# Tuning a nanobody against ATW55_06850

The starting design is a nanobody that sets its CDR2 and CDR3 loops against ATW55_06850, a putative regulatory protein from Bacillota.

Target: MNDRLIDLGYGSYVASSRILAIVNPESAPIKRLIQDAREQMKLIDATFGKKTRAVIMADSGHVILAAIEPEAVTARATQDPDKDVHKAQEAGN

Starting design: QVQLQESGGGSVQPGGSLTLSCAASGYTFSRAIMGWFRQAPGKENEGVAAIAIEIGVITYADSVKGRFTISRDNAKDTVYLRMNSLKPEDTAIYYCASNEYYGSFNGPYDYWGQGTQVTVSS

Structure prediction before any mutation:
Amino acid sequence: MNDRLIDLGYGSYVASSRILAIVNPESAPIKRLIQDAREQMKLIDATFGKKTRAVIMADSGHVILAAIEPEAVTARATQDPDKDVHKAQEAGN
Amino acid sequence: QVQLQESGGGSVQPGGSLTLSCAASGYTFSRAIMGWFRQAPGKENEGVAAIAIEIGVITYADSVKGRFTISRDNAKDTVYLRMNSLKPEDTAIYYCASNEYYGSFNGPYDYWGQGTQVTVSS
Repeated sequence: MNDRLIDLGYGSYVASSRILAIVNPESAPIKRLIQDAREQMKLIDATFGKKTRAVIMADSGHVILAAIEPEAVTARATQDPDKDVHKAQEAGN
Repeated sequence: QVQLQESGGGSVQPGGSLTLSCAASGYTFSRAIMGWFRQAPGKENEGVAAIAIEIGVITYADSVKGRFTISRDNAKDTVYLRMNSLKPEDTAIYYCASNEYYGSFNGPYDYWGQGTQVTVSS
């Protein structure tokens, strides 16, 4: 299985294999999840000051905030997920 | 106390490559963001690349995308910056930095190394 770096916008990337779910930030349960992640030091803000559009939950319990649409992240991560991706490490993950 | 030590700087011709290392001690590691910054003479300090250590989320400045690669070796508490296709405008003192905060590539960064010089000239 390949573990490709998924472009989160604004110069940020995460390995596709680390992504468990992608949701929008608007509901109260998701806002609570974001705050809990912040308090546990598991929140990664990759928005660079732009509006959060997508909330990405990772297999490590991290929550990642991105400023591109959830559909864009999903398309990059799951178009045909079982056929390609490569392991996340430095530049080659 | 956290200590950051850069190495790997030097002089190279345009188009050349260098790899910088930043060794951390004093236990910043698992939830830190570590990053590379640079300052050319007479210029403001600018961010180059950063990595959230535990999860591996990476960011690059637009000016270095496709040429520079950040990576980590968690067993050695070390972050690397591989710099390819170097240009004269990459000439600067390069600093490693870390925060004890989760979460934002914008900082603040609480710990800084001494810097290592990179010079790209023909």

Numbering runs sequentially along each chain, not by an antibody scheme. The binder's I58 and Y60 pair backbone to backbone with target Y13 and G11, and its G103 does the same with target D45. Binder I55, V57 and F105 gather around target I44, while E54 forms a salt bridge with target K42.

All structures and binding effects here are computed, and none has been measured. Each round is compared with the baseline, the best design up to that point.

## Round 1: I58->R/Y102->S

I58 in CDR2 holds target Y13 through its backbone, and Y102 in CDR3 only grazes target L43. Predicted affinity following these swaps turns out higher, and the variant becomes the baseline.

R58 keeps the backbone pairing and also packs on target L5, while binder T59 gains a hydrogen bond to target S12. S102 makes no lasting contact. Arginine's long aliphatic stem may supply useful reach, though either swap could be responsible.

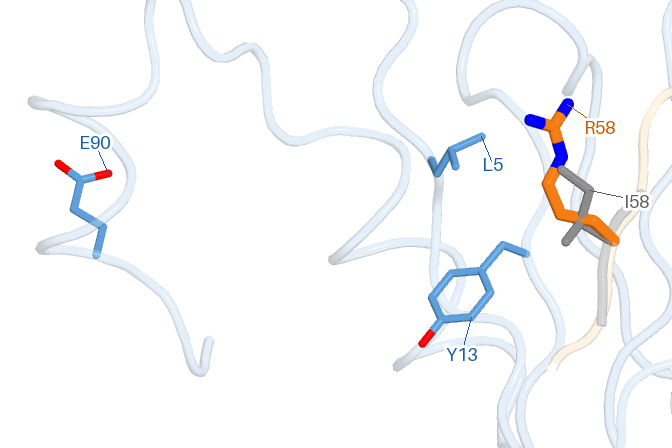
I58->R beside target L5, Y13 and E90, with the old side chain gray, the new one orange and target residues blue. Only one of the repeated predictions is pictured each time, with dashes for its possible hydrogen bonds; the text follows the consensus of the predictions, so the two can differ.

## Round 2: I55->T/R58->K

In CDR2, I55 packs against target R18, I44, A58 and H62, with a backbone hydrogen bond to R18. R58 touches target L5 and Y13. This version is predicted to bind far more loosely, and the baseline stands.

No reliable pose emerges. Threonine puts a hydroxyl into a largely nonpolar contact, which looks more disruptive than exchanging one long cation for another.

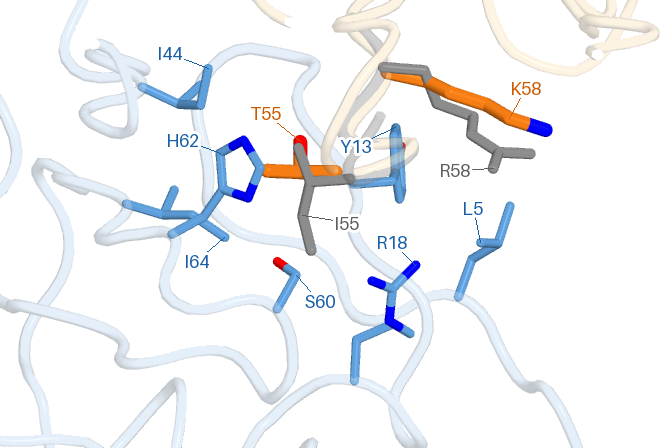
I55->T/R58->K laid onto the earlier pose, near target L5, Y13, R18, I44 and H62.

## Round 3: T59->D/Y101->H

T59 in CDR2 hydrogen-bonds to target S12 and the G11 backbone, and packs on S12 and F48. Y101 in CDR3 rests on target M41 and hydrogen-bonds to the L43 backbone. As long as these swaps are included, the binder is expected to fall far short of the baseline.

The complex cannot be placed with confidence. Aspartate would bring a charge beside an aromatic ring, and histidine may be too short to reach tyrosine's backbone partner.

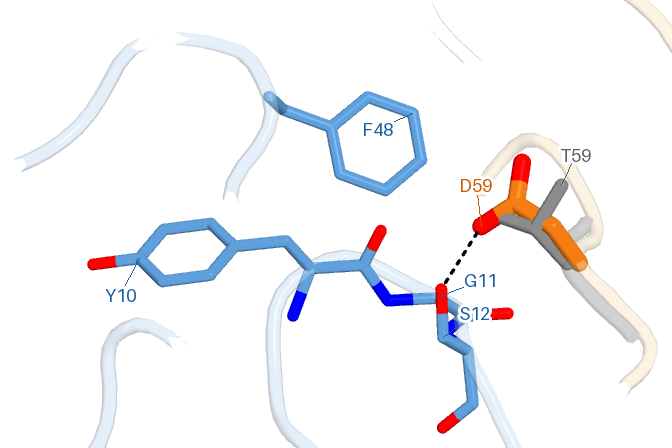
T59->D with target Y10, G11, S12 and F48.

## Round 4: R31->N/N99->K

R31 in CDR1 packs on target M41, whereas N99 in CDR3 has no regular partner on the target. Modelled binding after these swaps is better than the baseline's, so both are carried forward.

N31 only brushes target M41, and K99 makes no persistent contact. Removing a positive charge near target K42 might help, but the contacts do not explain the gain.

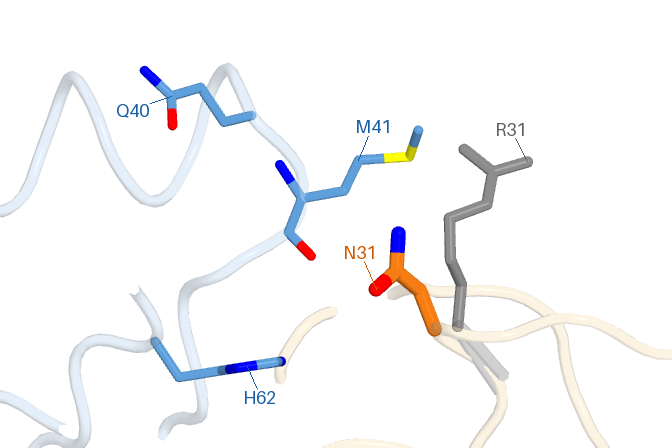
R31->N with target Q40, M41 and H62.

## Round 5: E54->W/I55->S/Y101->H/G103->L

E54 pairs with target K42 and leans on H62, and I55 packs on target R18, I44 and H62. Y101 engages target M41 and L43, while G103 bonds to the target D45 backbone. With all four swaps in place, the binder is predicted to underperform the baseline badly.

There is no trustworthy pose. Losing the acid, shrinking a hydrophobic side chain, replacing the tyrosine or crowding the glycine's backbone pairing could each contribute.

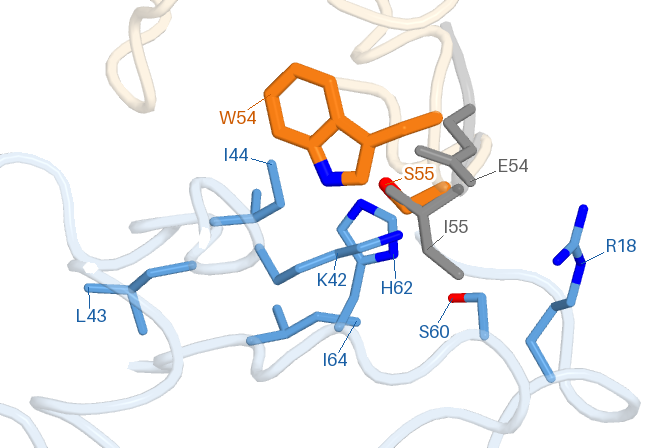
I55->S/E54->W laid onto the earlier pose, near target R18, K42, I44 and H62.

## Round 6: E54->I/Y101->M

E54 supplies the salt bridge to target K42, and Y101 the hydrogen bond to the target L43 backbone. The predicted effect of these swaps is much weaker binding, so neither is kept.

The pose is again uncertain. Neither new side chain can reproduce the polar interaction it replaces, suggesting that hydrophobic bulk alone is insufficient at one or both sites.

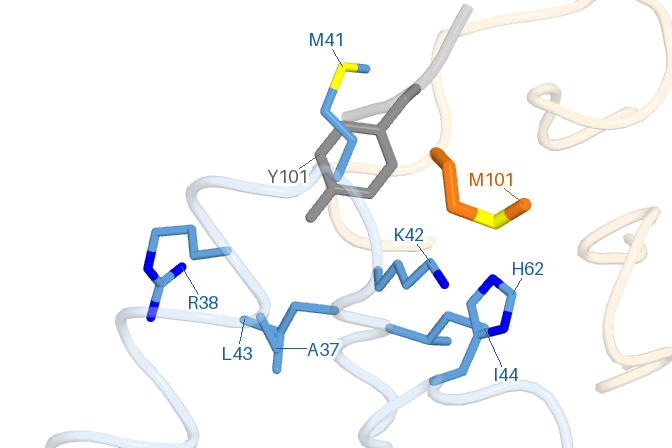
Y101->M with target M41, K42, L43 and I44.

## Round 7: R58->T/N106->G

R58 packs on target L5 and pairs with Y13, while N106 in CDR3 skims target F48. Computed affinity following the swaps turns out lower, leaving the baseline unchanged.

T58 preserves the backbone pairing but loses target L5, and G106 has no steady contact. The shorter reach at 58 is a plausible cause, though glycine could also loosen CDR3.

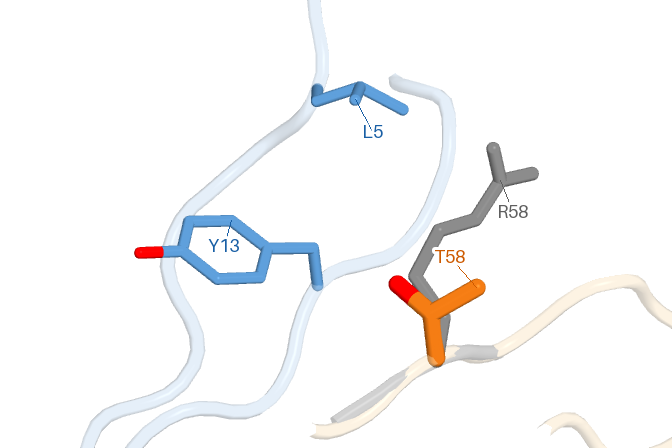
R58->T with target L5 and Y13.

## Round 8: I55->G/Y101->N

I55 sits against target R18, I44 and H62, and Y101 against target M41 and L43. This variant is modelled as binding much more loosely and is set aside.

No dependable pose results. Glycine removes one side chain entirely and asparagine greatly shortens the other, probably leaving gaps under both loops.

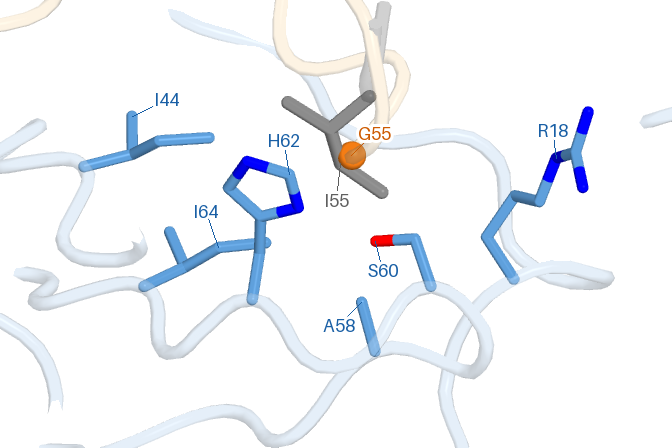
I55->G with target R18, I44, A58, H62 and I64.

## Round 9: V57->L/R58->Y

V57 in CDR2 nestles among target V14, I44 and I64, next to R58 and its contacts with target L5 and Y13. So long as it carries these swaps, the binder is expected to trail the baseline by a wide margin.

Its position on the target is unresolved. Leucine is larger than valine and less inclined to form a strand, so it may fit poorly, but the tyrosine could equally be at fault.

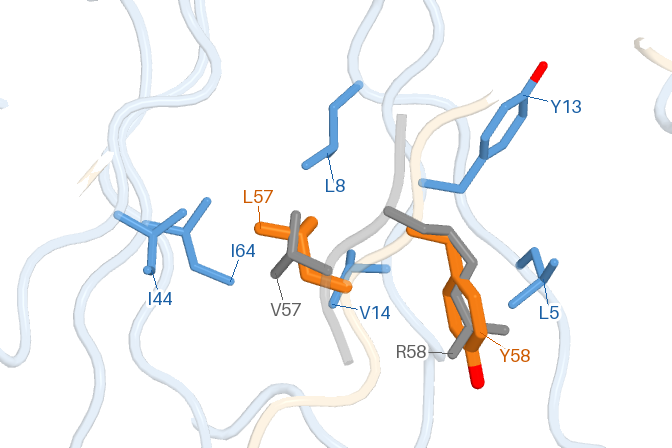
V57->L/R58->Y with target L5, Y13, V14, I44 and I64.

## Round 10: N31->L/N106->H

N31 and N106 make only glancing contacts, with target M41 and F48 respectively. Predicted binding after the swaps is about on par with the baseline, which stays.

L31 finds no stable partner, but H106 packs on target F48 and G49. Binder F105 adds packing on target A46 and a backbone bond to D45, while the salt bridge from E54 to target K42 disappears. The gains and the loss may roughly cancel.

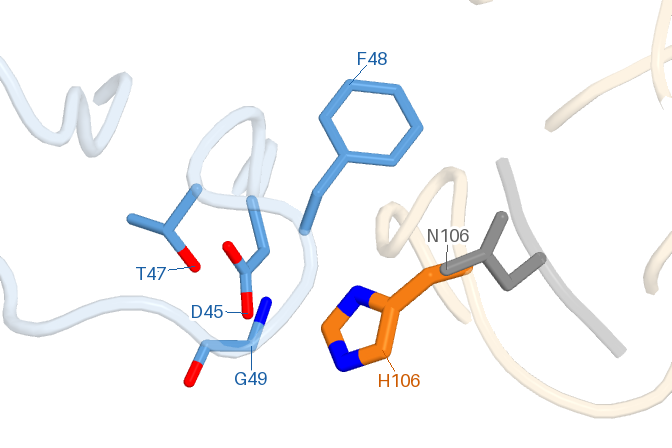
N106->H with target D45, T47, F48 and G49.

## Round 11: T59->S/Y101->H

T59 engages target G11, S12 and F48, and Y101 packs on target M41 while bonding to L43. With these swaps in place, the modelled binder appears to underperform the baseline, and they are dropped.

S59 hardly touches its three partners. H101 keeps target M41 but loses the hydrogen bond. Threonine's methyl may both pack and orient its hydroxyl. The milder loss than in round 3 hints that serine is better tolerated than aspartate, although the baseline has changed since.

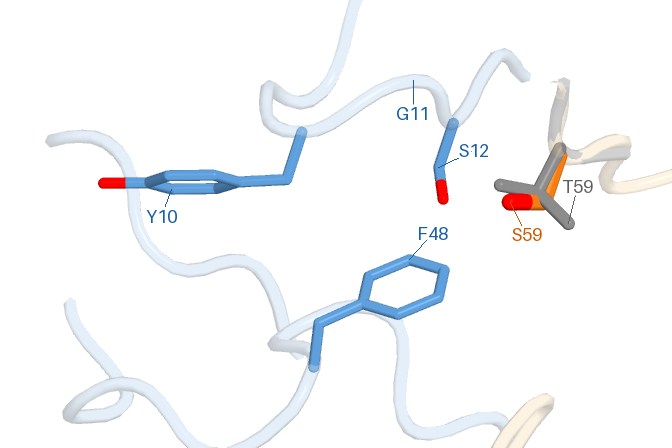
T59->S with target Y10, G11, S12 and F48.

## Round 12: R58->V/F105->Y

R58 contacts target L5 and Y13, and F105 in CDR3 packs on target I44 and F48. The likely effect, as computed, is that binding gets far weaker, so the baseline holds.

V58 retains the backbone pairing and packs on target Y13, but lets go of L5. Y105 keeps both of phenylalanine's partners. Its hydroxyl may be awkward in these nonpolar surroundings, yet the contacts hardly account for so large a drop.

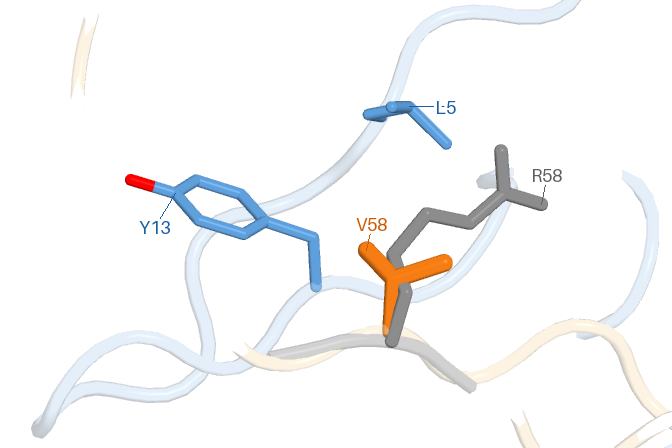
R58->V with target L5 and Y13.

## Round 13: N31->K/R58->I/S102->Y/S104->N

N31 grazes target M41, and R58 touches target L5 and Y13. In CDR3, S102 has no regular contact and S104 brushes target D45. Predicted affinity following these swaps turns out lower, and none is retained.

Y102 packs on target M41 and I44, and N104 on D45. However, I58 loses target L5, T59 loses its hydrogen bond to target S12, and K31 sits near the like charge of target K42. Undoing round 1 and adding that repulsion probably outweigh the new packing.

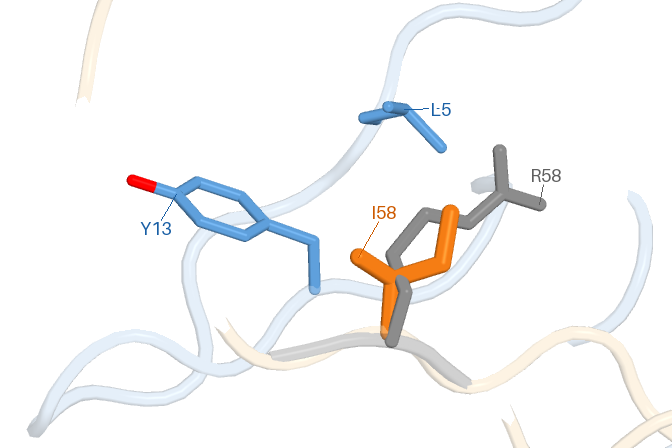
R58->I with target L5 and Y13.

## Round 14: N31->Y/I55->Q

N31 lies lightly on target M41, while I55 packs on target R18, I44 and H62. This binder is expected to hold the target far more loosely than the baseline and goes no further.

No convincing pose is found. Glutamine has bulk but ends in a polar amide, so position 55 may need nonpolar character as well as size. A contribution from Y31 cannot be excluded.

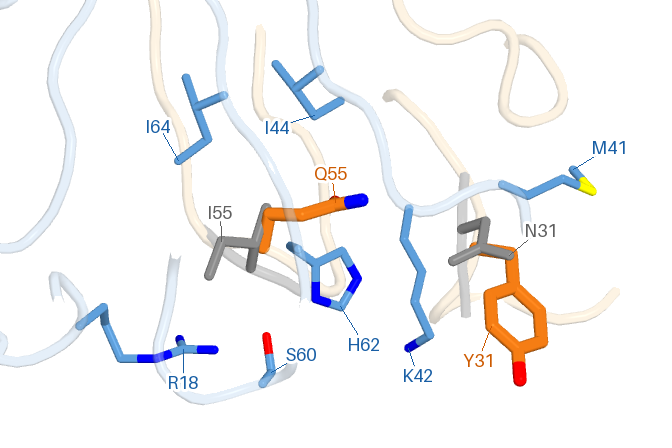
I55->Q/N31->Y with target R18, M41, K42, I44 and H62.

## Round 15: A32->G/I33->T/N106->S/D110->E

A32 and I33 in CDR1 and D110 in CDR3 make no sustained target contact, and N106 only skims target F48. As long as these swaps are included, the binder is predicted to outbind the baseline, and it takes over that role.

None of the new residues holds a steady contact. They may influence loop shape, but the interface offers no direct explanation and no single swap can take the credit.

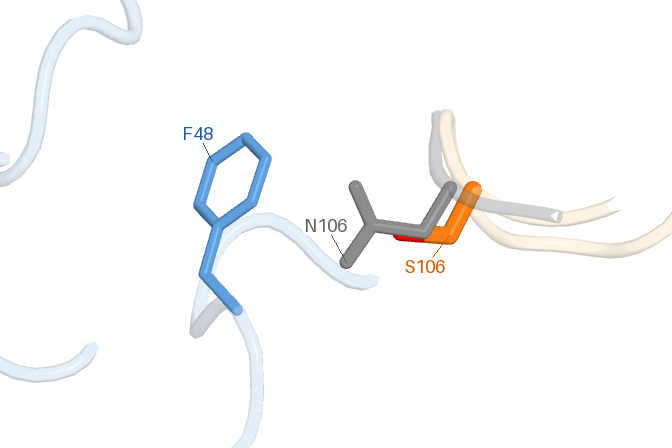
N106->S with target F48.

## Round 16: R58->K/Y101->F

R58 contacts target L5 and Y13. Y101 now packs on both target M41 and L43 and still hydrogen-bonds to the L43 backbone. Modelled binding after these swaps is far worse than the baseline's, and both are discarded.

K58 keeps arginine's contacts. F101 packs along target M41, K42, L43 and I44 but cannot make the hydrogen bond. Elsewhere, N31 gains a bond to the target M41 backbone and I55 packs on target A58, while T59 loses its packing on target S12 and F48, and F105 loses target I44. The missing hydroxyl is the likelier culprit, perhaps by letting the binder shift, though lysine may contribute.

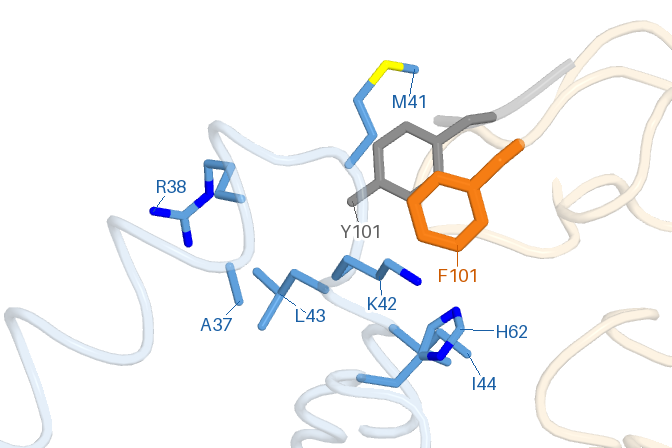
Y101->F with target M41, K42, L43 and I44.

## The final design

The best design is that of round 15, which also carries the swaps from rounds 1 and 4. It has a confidently modelled interface and is predicted to bind far better than the start.

Final design: QVQLQESGGGSVQPGGSLTLSCAASGYTFSNGTMGWFRQAPGKENEGVAAIAIEIGVRTYADSVKGRFTISRDNAKDTVYLRMNSLKPEDTAIYYCASKEYSGSFSGPYEYWGQGTQVTVSS

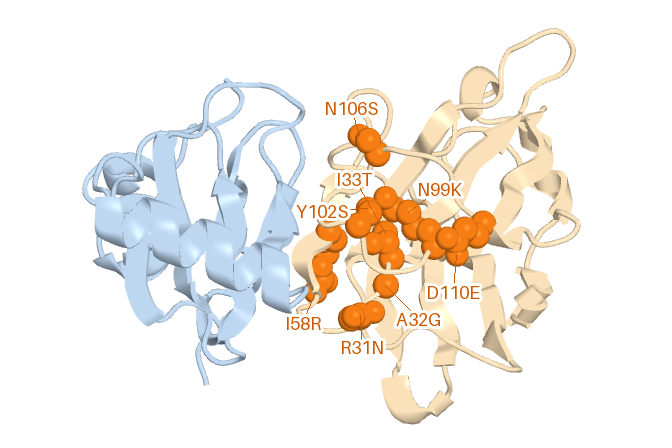
The whole final complex, with the target pale blue, the binder pale orange and side chains that differ from the start shown as orange spheres.

## What this target wants

The predictions favor a binder that pairs its backbone with target G11, Y13 and D45, through binder positions 60, 58 and 103, and covers the nonpolar surface around target I44 with I55, V57 and F105. Because swaps always come in groups, each side-chain preference is an inference.

In CDR2, they favor an acid at 54 facing target K42, a branched hydrophobic residue at 55 and a compact valine at 57. Position 58 appears to suit arginine, which reaches target L5, and position 59 threonine, which both hydrogen-bonds and packs. In CDR3, they favor tyrosine at 101, with its ring on target M41 and its hydroxyl available to the L43 backbone, along with glycine at 103 and phenylalanine at 105.

The predictions argue against small or polar residues at 55, any of the tested replacements for Y101 and, more tentatively, a charge at 59 or a cation at 31. Extra packing does not reliably make up for lost polar interactions. Every predicted gain leaves the core side chains intact and changes only position 58 or residues with little part in the interface.